Q: A methionine on one of the target's helices sits among glutamates, a greasy side chain in acidic surroundings. The target is a bacterial 2Fe-2S ferredoxin-type domain-containing protein, and the binder is an antibody Fv.

Target: MTQDNKCKVVFRKDGEKIQLDDIDTGKTLLEIANENDVQIDQACGGNGVCTTCMVKVKSGSENLNEMTEKEEMMGLDPEQPEVRLGCQCIVNGGCCDAEIAF

Starting binder: VH: QVQLQESGGGLVNLGGSMTLSCVASGFDFSKFIMSWVRQTPEKTLELVAAISKDGDVIYYPDTLKGRVTISRDNAKKTLYLQMSSLNFEDTALYYCARGLFSSSSNTYWGQGTTVTVSS VL: DIELTQSPPSLPVSLGDQVSISCRSSQSFPYPFGRYYLHWYLQKPGQSPKLVIYKLSNRASGVPDRFSGSGSGTDFTLKISRVAAEDLGLYFCSQPFGMSVTFGSGTKLEIK

Predicted structure:
């Protein structure tokens, strides 16, 4: 049972699964990863102008904000939004399961 | 039906300035990233500028920064390009383009307006 | 910056020929998860460019199935299995890179 202001985030990297429970909503996937020692590259410092923080959302896309204009200008498809920039994805509740690209 | 109509081209003196306009109709202009692309006499295509739906994110190539400005007026469904310090390499056919960054099939290009820089 | 180099720059053909147009990028752009955001445009004489293929291999609306796109890494190909008169013109590949879009050098498909 998830509280209204809390979420669950699962990160997947290199065959590993890292489950984070009781995460405050309103943070980006990159912020959540940084605060919990999950390694995600961030060559641009989370400014949405590189691909190093890219993730594939395996489930829980409905719990994320809509694709940002920065993501679209980086060439990502808002009609197929499972590939996102982790620095642009804000988790608003529920559960999100994300595969880290790099 | 989708239309993009560019205007404001013509003959301009070396070192001069001009403003191009693109009037959109037949679609919700405010829902699209808009771009200016130019085609040189050699038929080479170059992005000149891009602007996000609400105008908050803007891109210029490094070679054009400082002398071009893209803007939009969503109420008038109009895209603008201001250019200054024009040189001979700016001679081209300038297109207004919708959806150039999109990976969907909703990309559309206007008819273009010609800019000719002369001495 | 990324460069997209097309070959050949000019391709004379007979109607009904099978043809291939190559597009090579100067560096691998890392869109992981098997995603390639490479597009192809056709500009017919006196017209503005029109989308033919998007995201490597998807045909735009109204584009016949004789058009196909493929590739990986830095090497991409547009194939036309039976060239028709309406296929003639100038072809460009295109790729987003950073917050920009780069266009290929162009290939002119024309009757020999």
């Amino acid at each position: 049972m998830t509280q209204d202001n809390k979420c669950k985030v699962v990160f997947r990297k290199d065959g590993e699964k890292i489950q984070l429970d009781d995460i405050d909503t309103g943070k980006t996937l990159l912020e959540i990863a940084n605060e919990n020692d999950v390694q995600i590259d961030q060559a641009c410092g989370g400014n949405g102008v590189c691909t190093t923080c890219m993730v594939k959302v395996k489930s829980g896309s409905e719990n994320l904000n809509e694709m940002t204009e920065k993501e679209e200008m980086m060439g990502l498809d808002p009609e197929q939004p499972e590939v996102r920039l982790g620095c642009q994805c804000i988790v608003n509740g529920g559960c999100c399961d994300a595969e880290i690209a790099f | 039906q989708v239309q993009l109509q560019e205007s404001g081209g013509g003959l301009v003196n070396l070192g001069g300035s001009m403003t191009l306009s693109c009037v959109a109709s037949g679609f919700d202009f405010s829902k699209f990233i808009m771009s200016w692309v130019r085609q040189t006499p050699e038929k080479t295509l170059e992005l000149v500028a891009a602007i996000s739906k609400d105008g908050d994110v803007i891109y210029y190539p490094d070679t054009l920064k400082g002398r071009v400005t893209i803007s939009r007026d969503n109420a008038k469904k109009t895209l603008y390009l201001q250019m200054s310090s024009l040189n001979f390499e700016d001679t081209a056919l300038y297109y207004c383009a919708r959806g150039l960054f999109s990976s969907s099939s909703n990309t559309y290009w206007g008819q273009g307006t010609t800019v000719t820089v002369s001495s | 910056d990324i460069e997209l180099t097309q070959s050949p720059p000019s391709l004379p053909v007979s109607l009904g020929d099978q043809v291939s147009i190559s597009c090579r990028s100067s560096q691998s752009f890392p869109y992981p998860f098997g995603r390639y955001y490479l597009h192809w445009y056709l500009q017919k004489p006196g017209q503005s460019p029109k989308l033919v293929i998007y995201k490597l291999s998807n045909r735009a609306s109204g584009v016949p199935d004789r058009f196909s796109g493929s590739g990986s890494g830095t090497d991409f190909t547009l194939k036309i299995s039976r060239v028709a008169a309406e296929d003639l013109g100038l072809y460009f590949c295109s790729q987003p890179f950073g917050m920009s879009v780069t266009f290929g050098s162009g290939t002119k498909l024309e009757i020999k």

How do they meet?

A: The heavy chain (HC) covers that methionine, Met73, while the light chain (LC) reaches neighboring loops and strands. All structures and binding effects here are computed, not measured. Numbering is sequential along each chain, and residues without HC or LC are the target's.

Q: LC Pro30 grazes Thr51 and Phe102, and LC Tyr37 rests on Gly75 and Leu76. What happens to binding with LC Pro30 to Val and LC Tyr37 to Arg?

A: It likely stays put, so the start remains the working design. The valine makes no lasting contact, while the arginine hydrogen-bonds to Gly75's backbone, perhaps compensating for the lost ring.

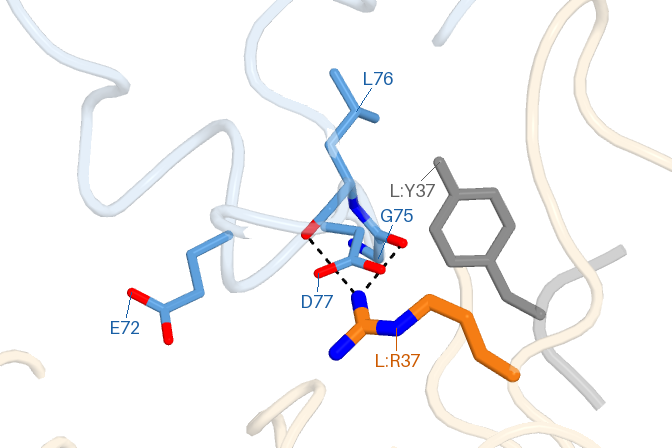
LC Tyr37 to Arg near Gly75 and Leu76, with the old side chain gray, the new orange and target residues blue. Only one of the repeated predictions is pictured each time, with dashes for its possible hydrogen bonds; the text counts only contacts that most of the models share.

Q: HC Val57 lies against Lys70 and Met73, and HC Ser103 against Asp77. Does HC Val57 to Ala with HC Ser103 to Met reduce affinity?

A: Yes, predicted affinity falls sharply. The complex cannot be modelled reliably, but alanine may leave Met73 underpacked.

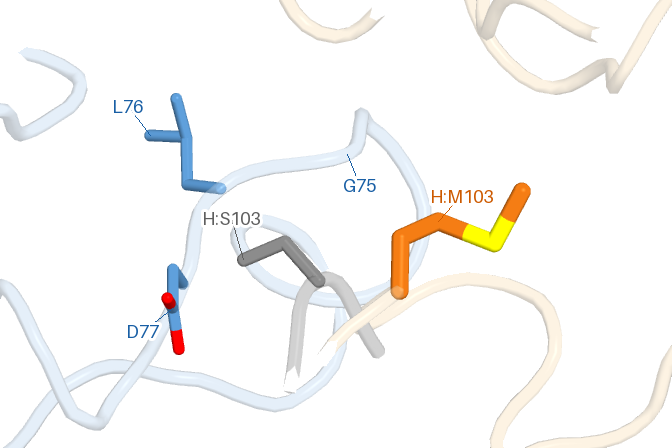
HC Ser103 to Met near Leu76 and Asp77.

Q: LC Tyr31 contacts Thr51, Met54 and Leu76 and hydrogen-bonds to Met74's backbone. Evaluate LC Tyr31 to Asn with LC Pro30 to Glu, its lightly touching neighbor.

A: Predicted affinity decreases greatly, and the pose is uncertain. Asparagine probably cannot match tyrosine's reach and packing.

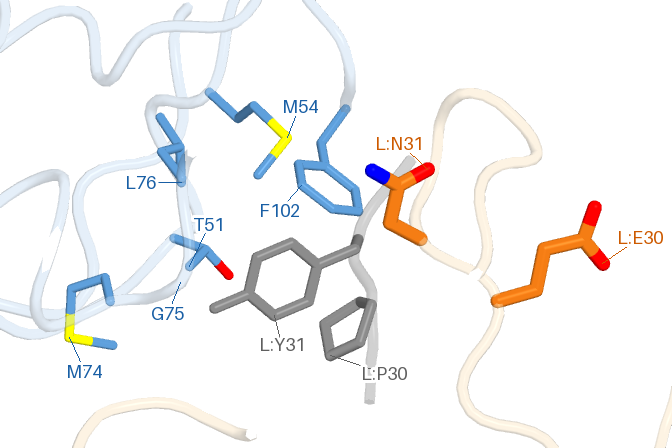
LC Tyr31 to Asn and LC Pro30 to Glu near Thr51, Met54 and Met74.

Q: HC Ala50 brushes Met73, and LC Pro32 nestles against Met54, Ala101 and Phe102. What do HC Ala50 to Phe and LC Pro32 to Lys do to the complex?

A: They greatly weaken it in the prediction, leaving no dependable pose. Phenylalanine may crowd Met73, and lysine puts charge on a nonpolar patch.

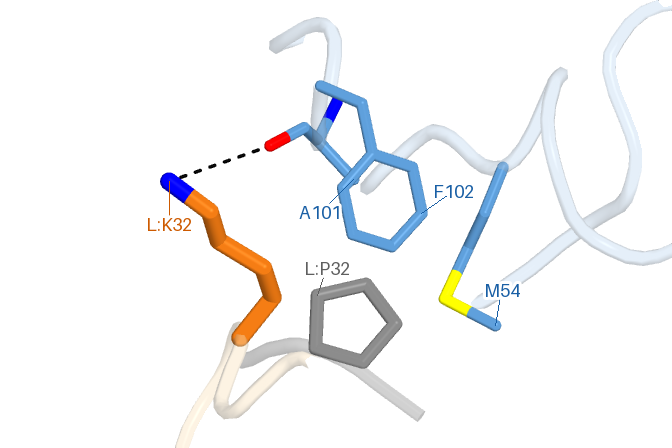
LC Pro32 to Lys near Met54, Ala101 and Phe102.

Q: LC Pro96 touches Gly75. What's the effect of LC Pro96 to Phe with LC Pro32 to Ala, on that nonpolar patch?

A: Negative, and strongly so, as predicted. The binder's placement is unclear, though losing two prolines could loosen its loops.

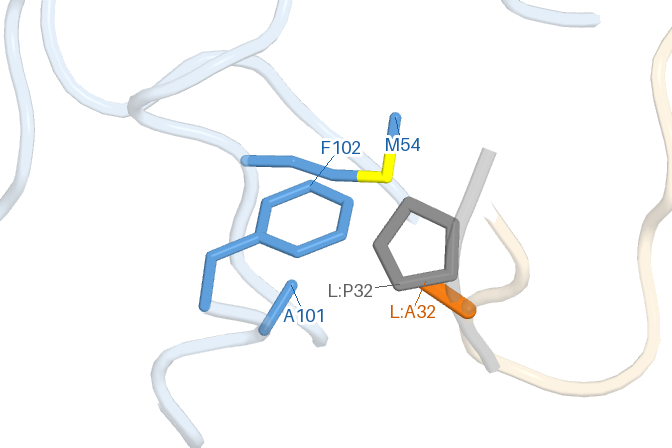
LC Pro32 to Ala near Met54, Ala101 and Phe102.

Q: HC Phe101 contacts Met73, and LC Phe33 spans Val55, Lys56, Val83, Glu99 and Ala101. True or false: HC Phe101 to Tyr with LC Phe33 to Gln would outperform the working design.

A: False, it is expected to underperform badly. No trustworthy pose emerges, but glutamine seems a poor substitute for a ring lying across strands.

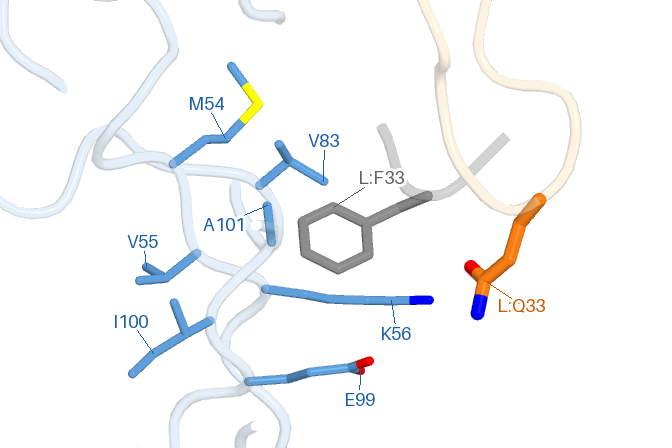
LC Phe33 to Gln near Val55, Val83 and Ala101.

Q: HC Ser102 skims Glu72, and LC Phe29 leans on Thr51. What happens to binding with HC Ser102 to Gln and LC Phe29 to Tyr?

A: It likely goes down. The pose is unresolved, so contacts cannot explain why.

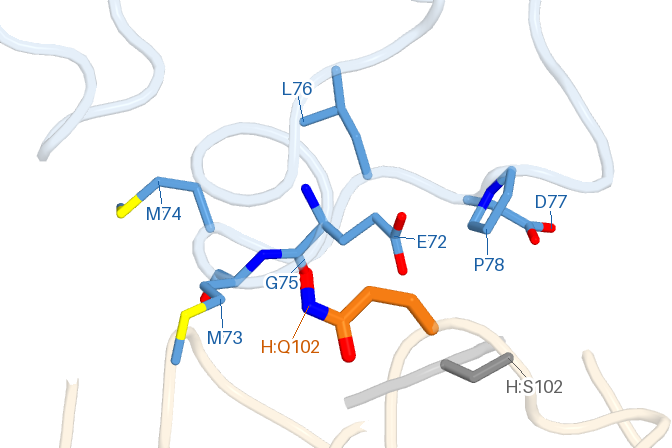
HC Ser102 to Gln near Glu72 and Met73.

Q: HC Ile33 presses on Glu72 and Met73. Does HC Ile33 to Thr reduce affinity when paired with LC Tyr37 to Val, beside Gly75 and Leu76?

A: Yes, predicted affinity decreases. The geometry is doubtful, but both smaller side chains may leave gaps.

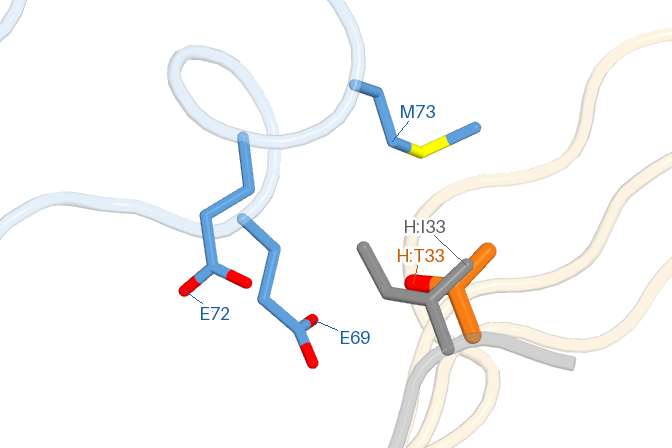
HC Ile33 to Thr near Glu72 and Met73.

Q: LC Gly98 just reaches Met73 and Met74. Evaluate LC Gly98 to Ile with HC Phe101 to Trp, also against Met73.

A: Predicted affinity drops steeply, without a credible pose. Added bulk may overcrowd the methionine.

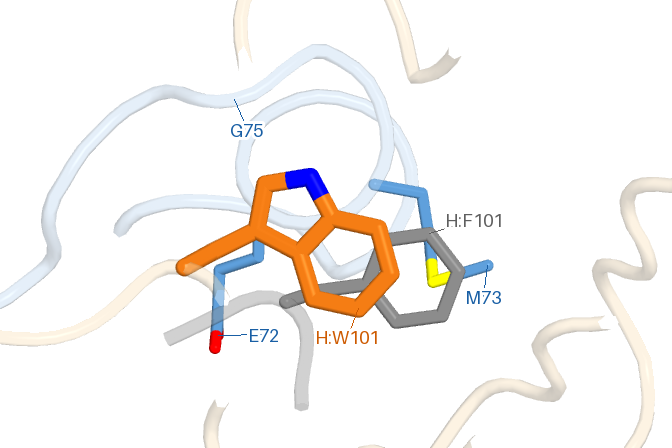
HC Phe101 to Trp near Glu72, Met73 and Gly75.

Q: HC Asp54 sits near the like-charged Glu69, and HC Asp56 has no stable contact. What do HC Asp54 to Asn and HC Asp56 to Glu do to the complex?

A: They strengthen it in the prediction, giving a new working design. HC Asn54 makes a backbone hydrogen bond with Glu69, HC Ser52 also bonds to that glutamate, and HC Glu56 grazes it. Relieving repulsion plausibly lets the loop settle, though neither mutation is tested alone.

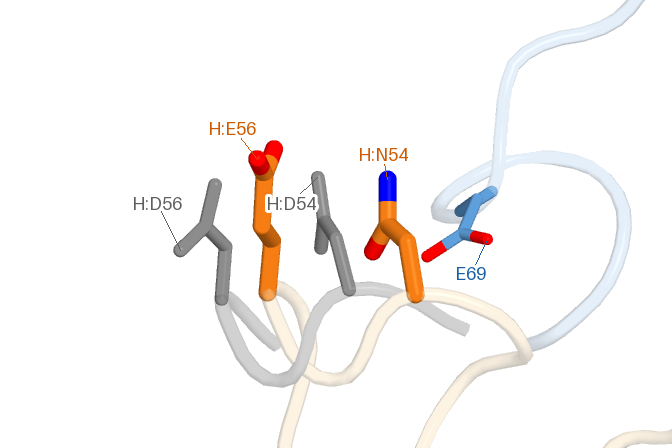
HC Asp54 to Asn and HC Asp56 to Glu near Glu69.

Q: HC Ser52 bonds to Glu69, LC Phe33 covers the strands, and LC Tyr37 now only skims Gly75 through Asp77. What's the effect of HC Ser52 to Gly, LC Phe33 to Asn and LC Tyr37 to Val?

A: Negative, by a wide predicted margin. The pose is unreliable, but shedding a hydroxyl and two rings probably costs bonding and packing.

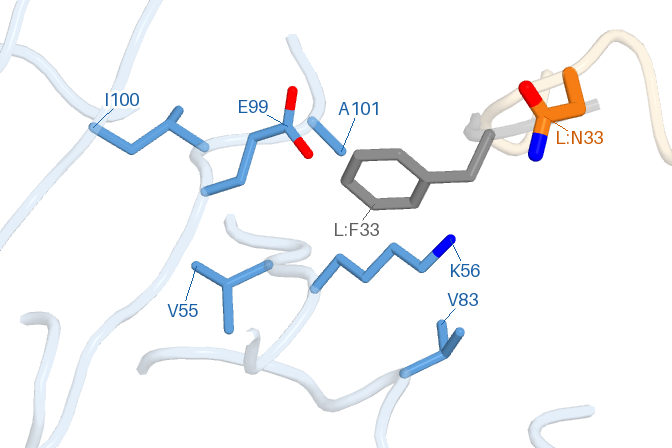
LC Phe33 to Asn near Val55, Val83 and Ala101.

Q: Neither LC Gly34 nor LC Asn58 holds the target. True or false: LC Gly34 to Met with LC Asn58 to His would outperform the working design.

A: True, it is predicted to, and both carry forward. The methionine settles against Leu76 and Val83 while the histidine makes no lasting contact, so added hydrophobic packing is the likelier cause.

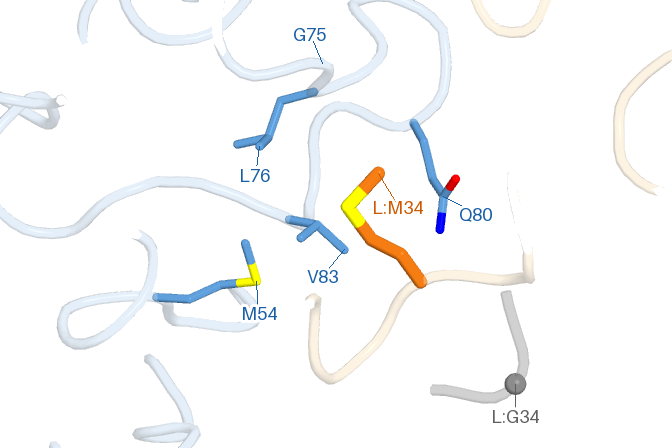
LC Gly34 to Met near Leu76 and Val83.

Q: HC Lys53 forms a salt bridge with Glu72 and a backbone hydrogen bond with Glu69, while HC Val57 touches Glu69, Lys70 and Met73. What happens to binding with HC Lys53 to Ile and HC Val57 to Tyr?

A: It likely goes far down, with no clear pose. Isoleucine cannot pair with Glu72's charge, and tyrosine may not fit.

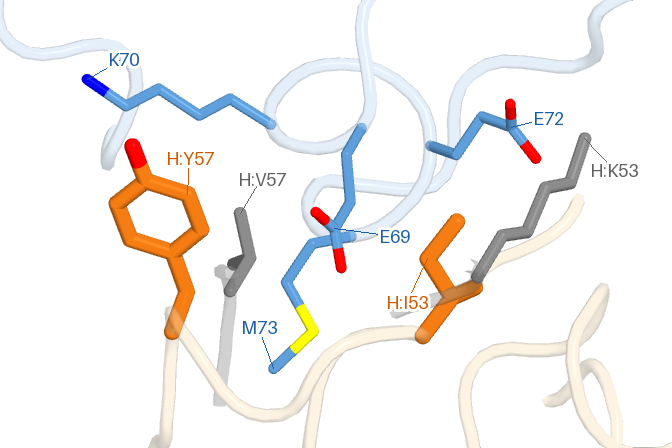
HC Lys53 to Ile and HC Val57 to Tyr near Glu69, Glu72 and Met73.

Q: HC Ile33 still contacts Glu72 and Met73, and HC Glu56 brushes Glu69. Does HC Ile33 to His with HC Glu56 to Arg reduce affinity?

A: Yes, predicted affinity decreases sharply. Histidine hydrogen-bonds to Glu72 but gives up Met73, apparently a poor trade, and arginine forms no salt bridge with Glu69.

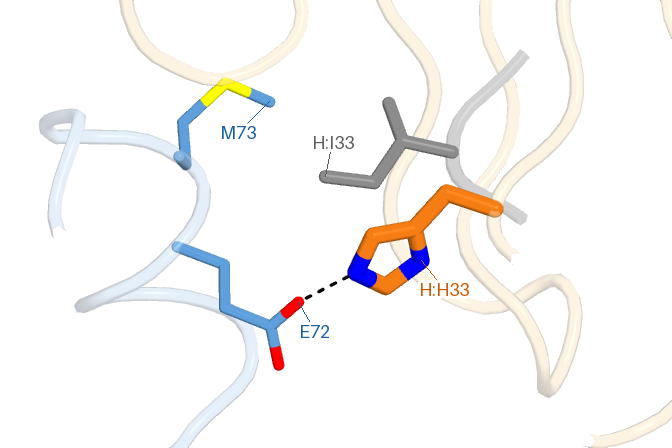
HC Ile33 to His near Glu72 and Met73.

Q: HC Asn54 bonds to Glu69, HC Phe101 now only skims Glu72, Met73 and Gly75, and LC Arg35 has no firm contact. Evaluate HC Asn54 to His, HC Phe101 to Ile and LC Arg35 to Glu.

A: Predicted affinity increases, and all three join the working design. Isoleucine packs against Met73, perhaps fitting better than a ring. Histidine keeps the backbone bond to Glu69, HC Glu56 gains one, and LC Glu35 stays unengaged. Credit cannot be divided.

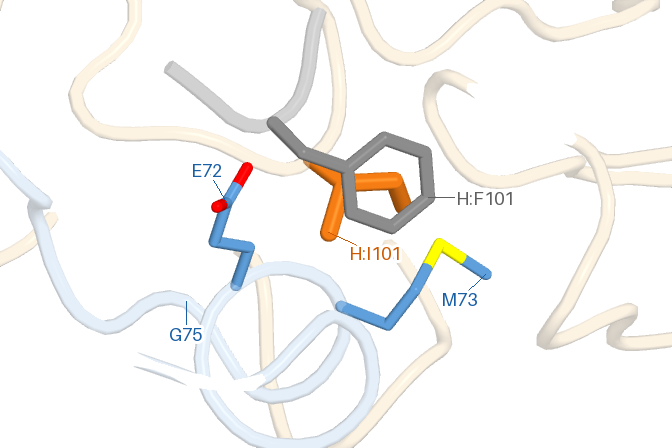
HC Phe101 to Ile near Glu72, Met73 and Gly75.

Q: HC His54 holds Glu69, HC Ser102 is free, and LC Tyr31 contacts Thr51, Met74 and Leu76. What do HC His54 to Asn, HC Ser102 to Arg and LC Tyr31 to Asn do to the complex?

A: They weaken it in this round's prediction. HC Asn54 still holds Glu69 and the arginine pairs with Asp77, but LC Asn31 touches only Met54. Losing tyrosine's packing and bond to Met74 may outweigh the new salt bridge.

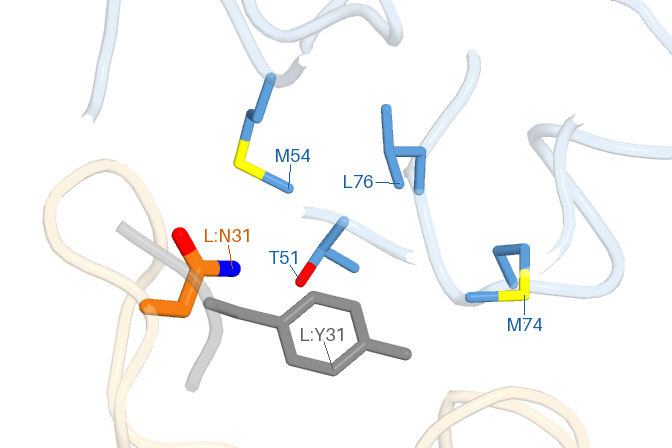
LC Tyr31 to Asn near Met54, Met74 and Leu76.

Q: HC Lys53 pairs with Glu72, LC Tyr31 bonds to Met74, and LC Gly98 grazes Met73 and Met74. What's the effect of HC Lys53 to Tyr, LC Tyr31 to Asp and LC Gly98 to Asp?

A: Negative, and heavily so in the prediction. HC Tyr53 hydrogen-bonds to Glu69 and Glu72, LC Asp31 to Thr51, and LC Asp98 finds no partner. These probably cannot replace the salt bridge and the grip on Met74.

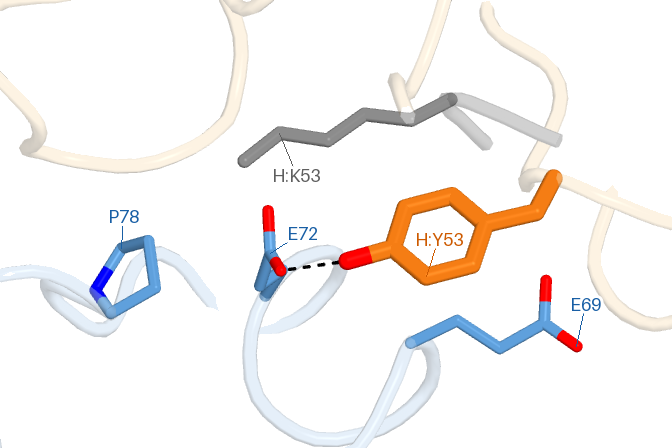
HC Lys53 to Tyr near Glu69 and Glu72.

Q: Which design comes out best?

A: The one carrying HC His54, HC Glu56, HC Ile101, LC Met34, LC Glu35 and LC His58. It has a confidently modelled interface and is predicted to bind far better than the start.

Final binder: VH: QVQLQESGGGLVNLGGSMTLSCVASGFDFSKFIMSWVRQTPEKTLELVAAISKHGEVIYYPDTLKGRVTISRDNAKKTLYLQMSSLNFEDTALYYCARGLISSSSNTYWGQGTTVTVSS VL: DIELTQSPPSLPVSLGDQVSISCRSSQSFPYPFMEYYLHWYLQKPGQSPKLVIYKLSHRASGVPDRFSGSGSGTDFTLKISRVAAEDLGLYFCSQPFGMSVTFGSGTKLEIK

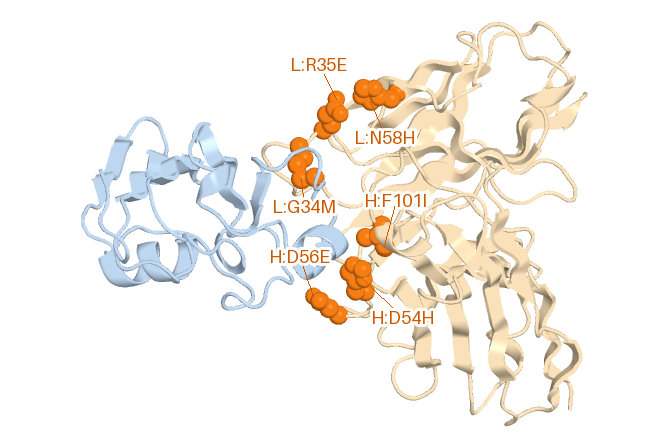
The final complex, with the target pale blue, the binder pale orange and side chains differing from the start as orange spheres.

Q: What does this target want from a binder?

A: The predictions favor medium-sized hydrophobic side chains around Met73, from HC Ile33, HC Val57 and HC Ile101. The helix's glutamates suit HC Lys53 opposite Glu72 and hydrogen-bonding partners for Glu69, namely HC Ser52 and an uncharged residue at HC 54, although HC Glu56 is tolerated nearby. LC Tyr31, LC Pro32, LC Phe33 and LC Met34 cover the largely nonpolar surface around Met54, Leu76 and Val83.

With the caveat that mutations always come in groups, the predictions argue against small polar replacements for LC Tyr31 or LC Phe33, extra bulk around Met73, and trading packing or the Glu72 salt bridge for scattered polar contacts.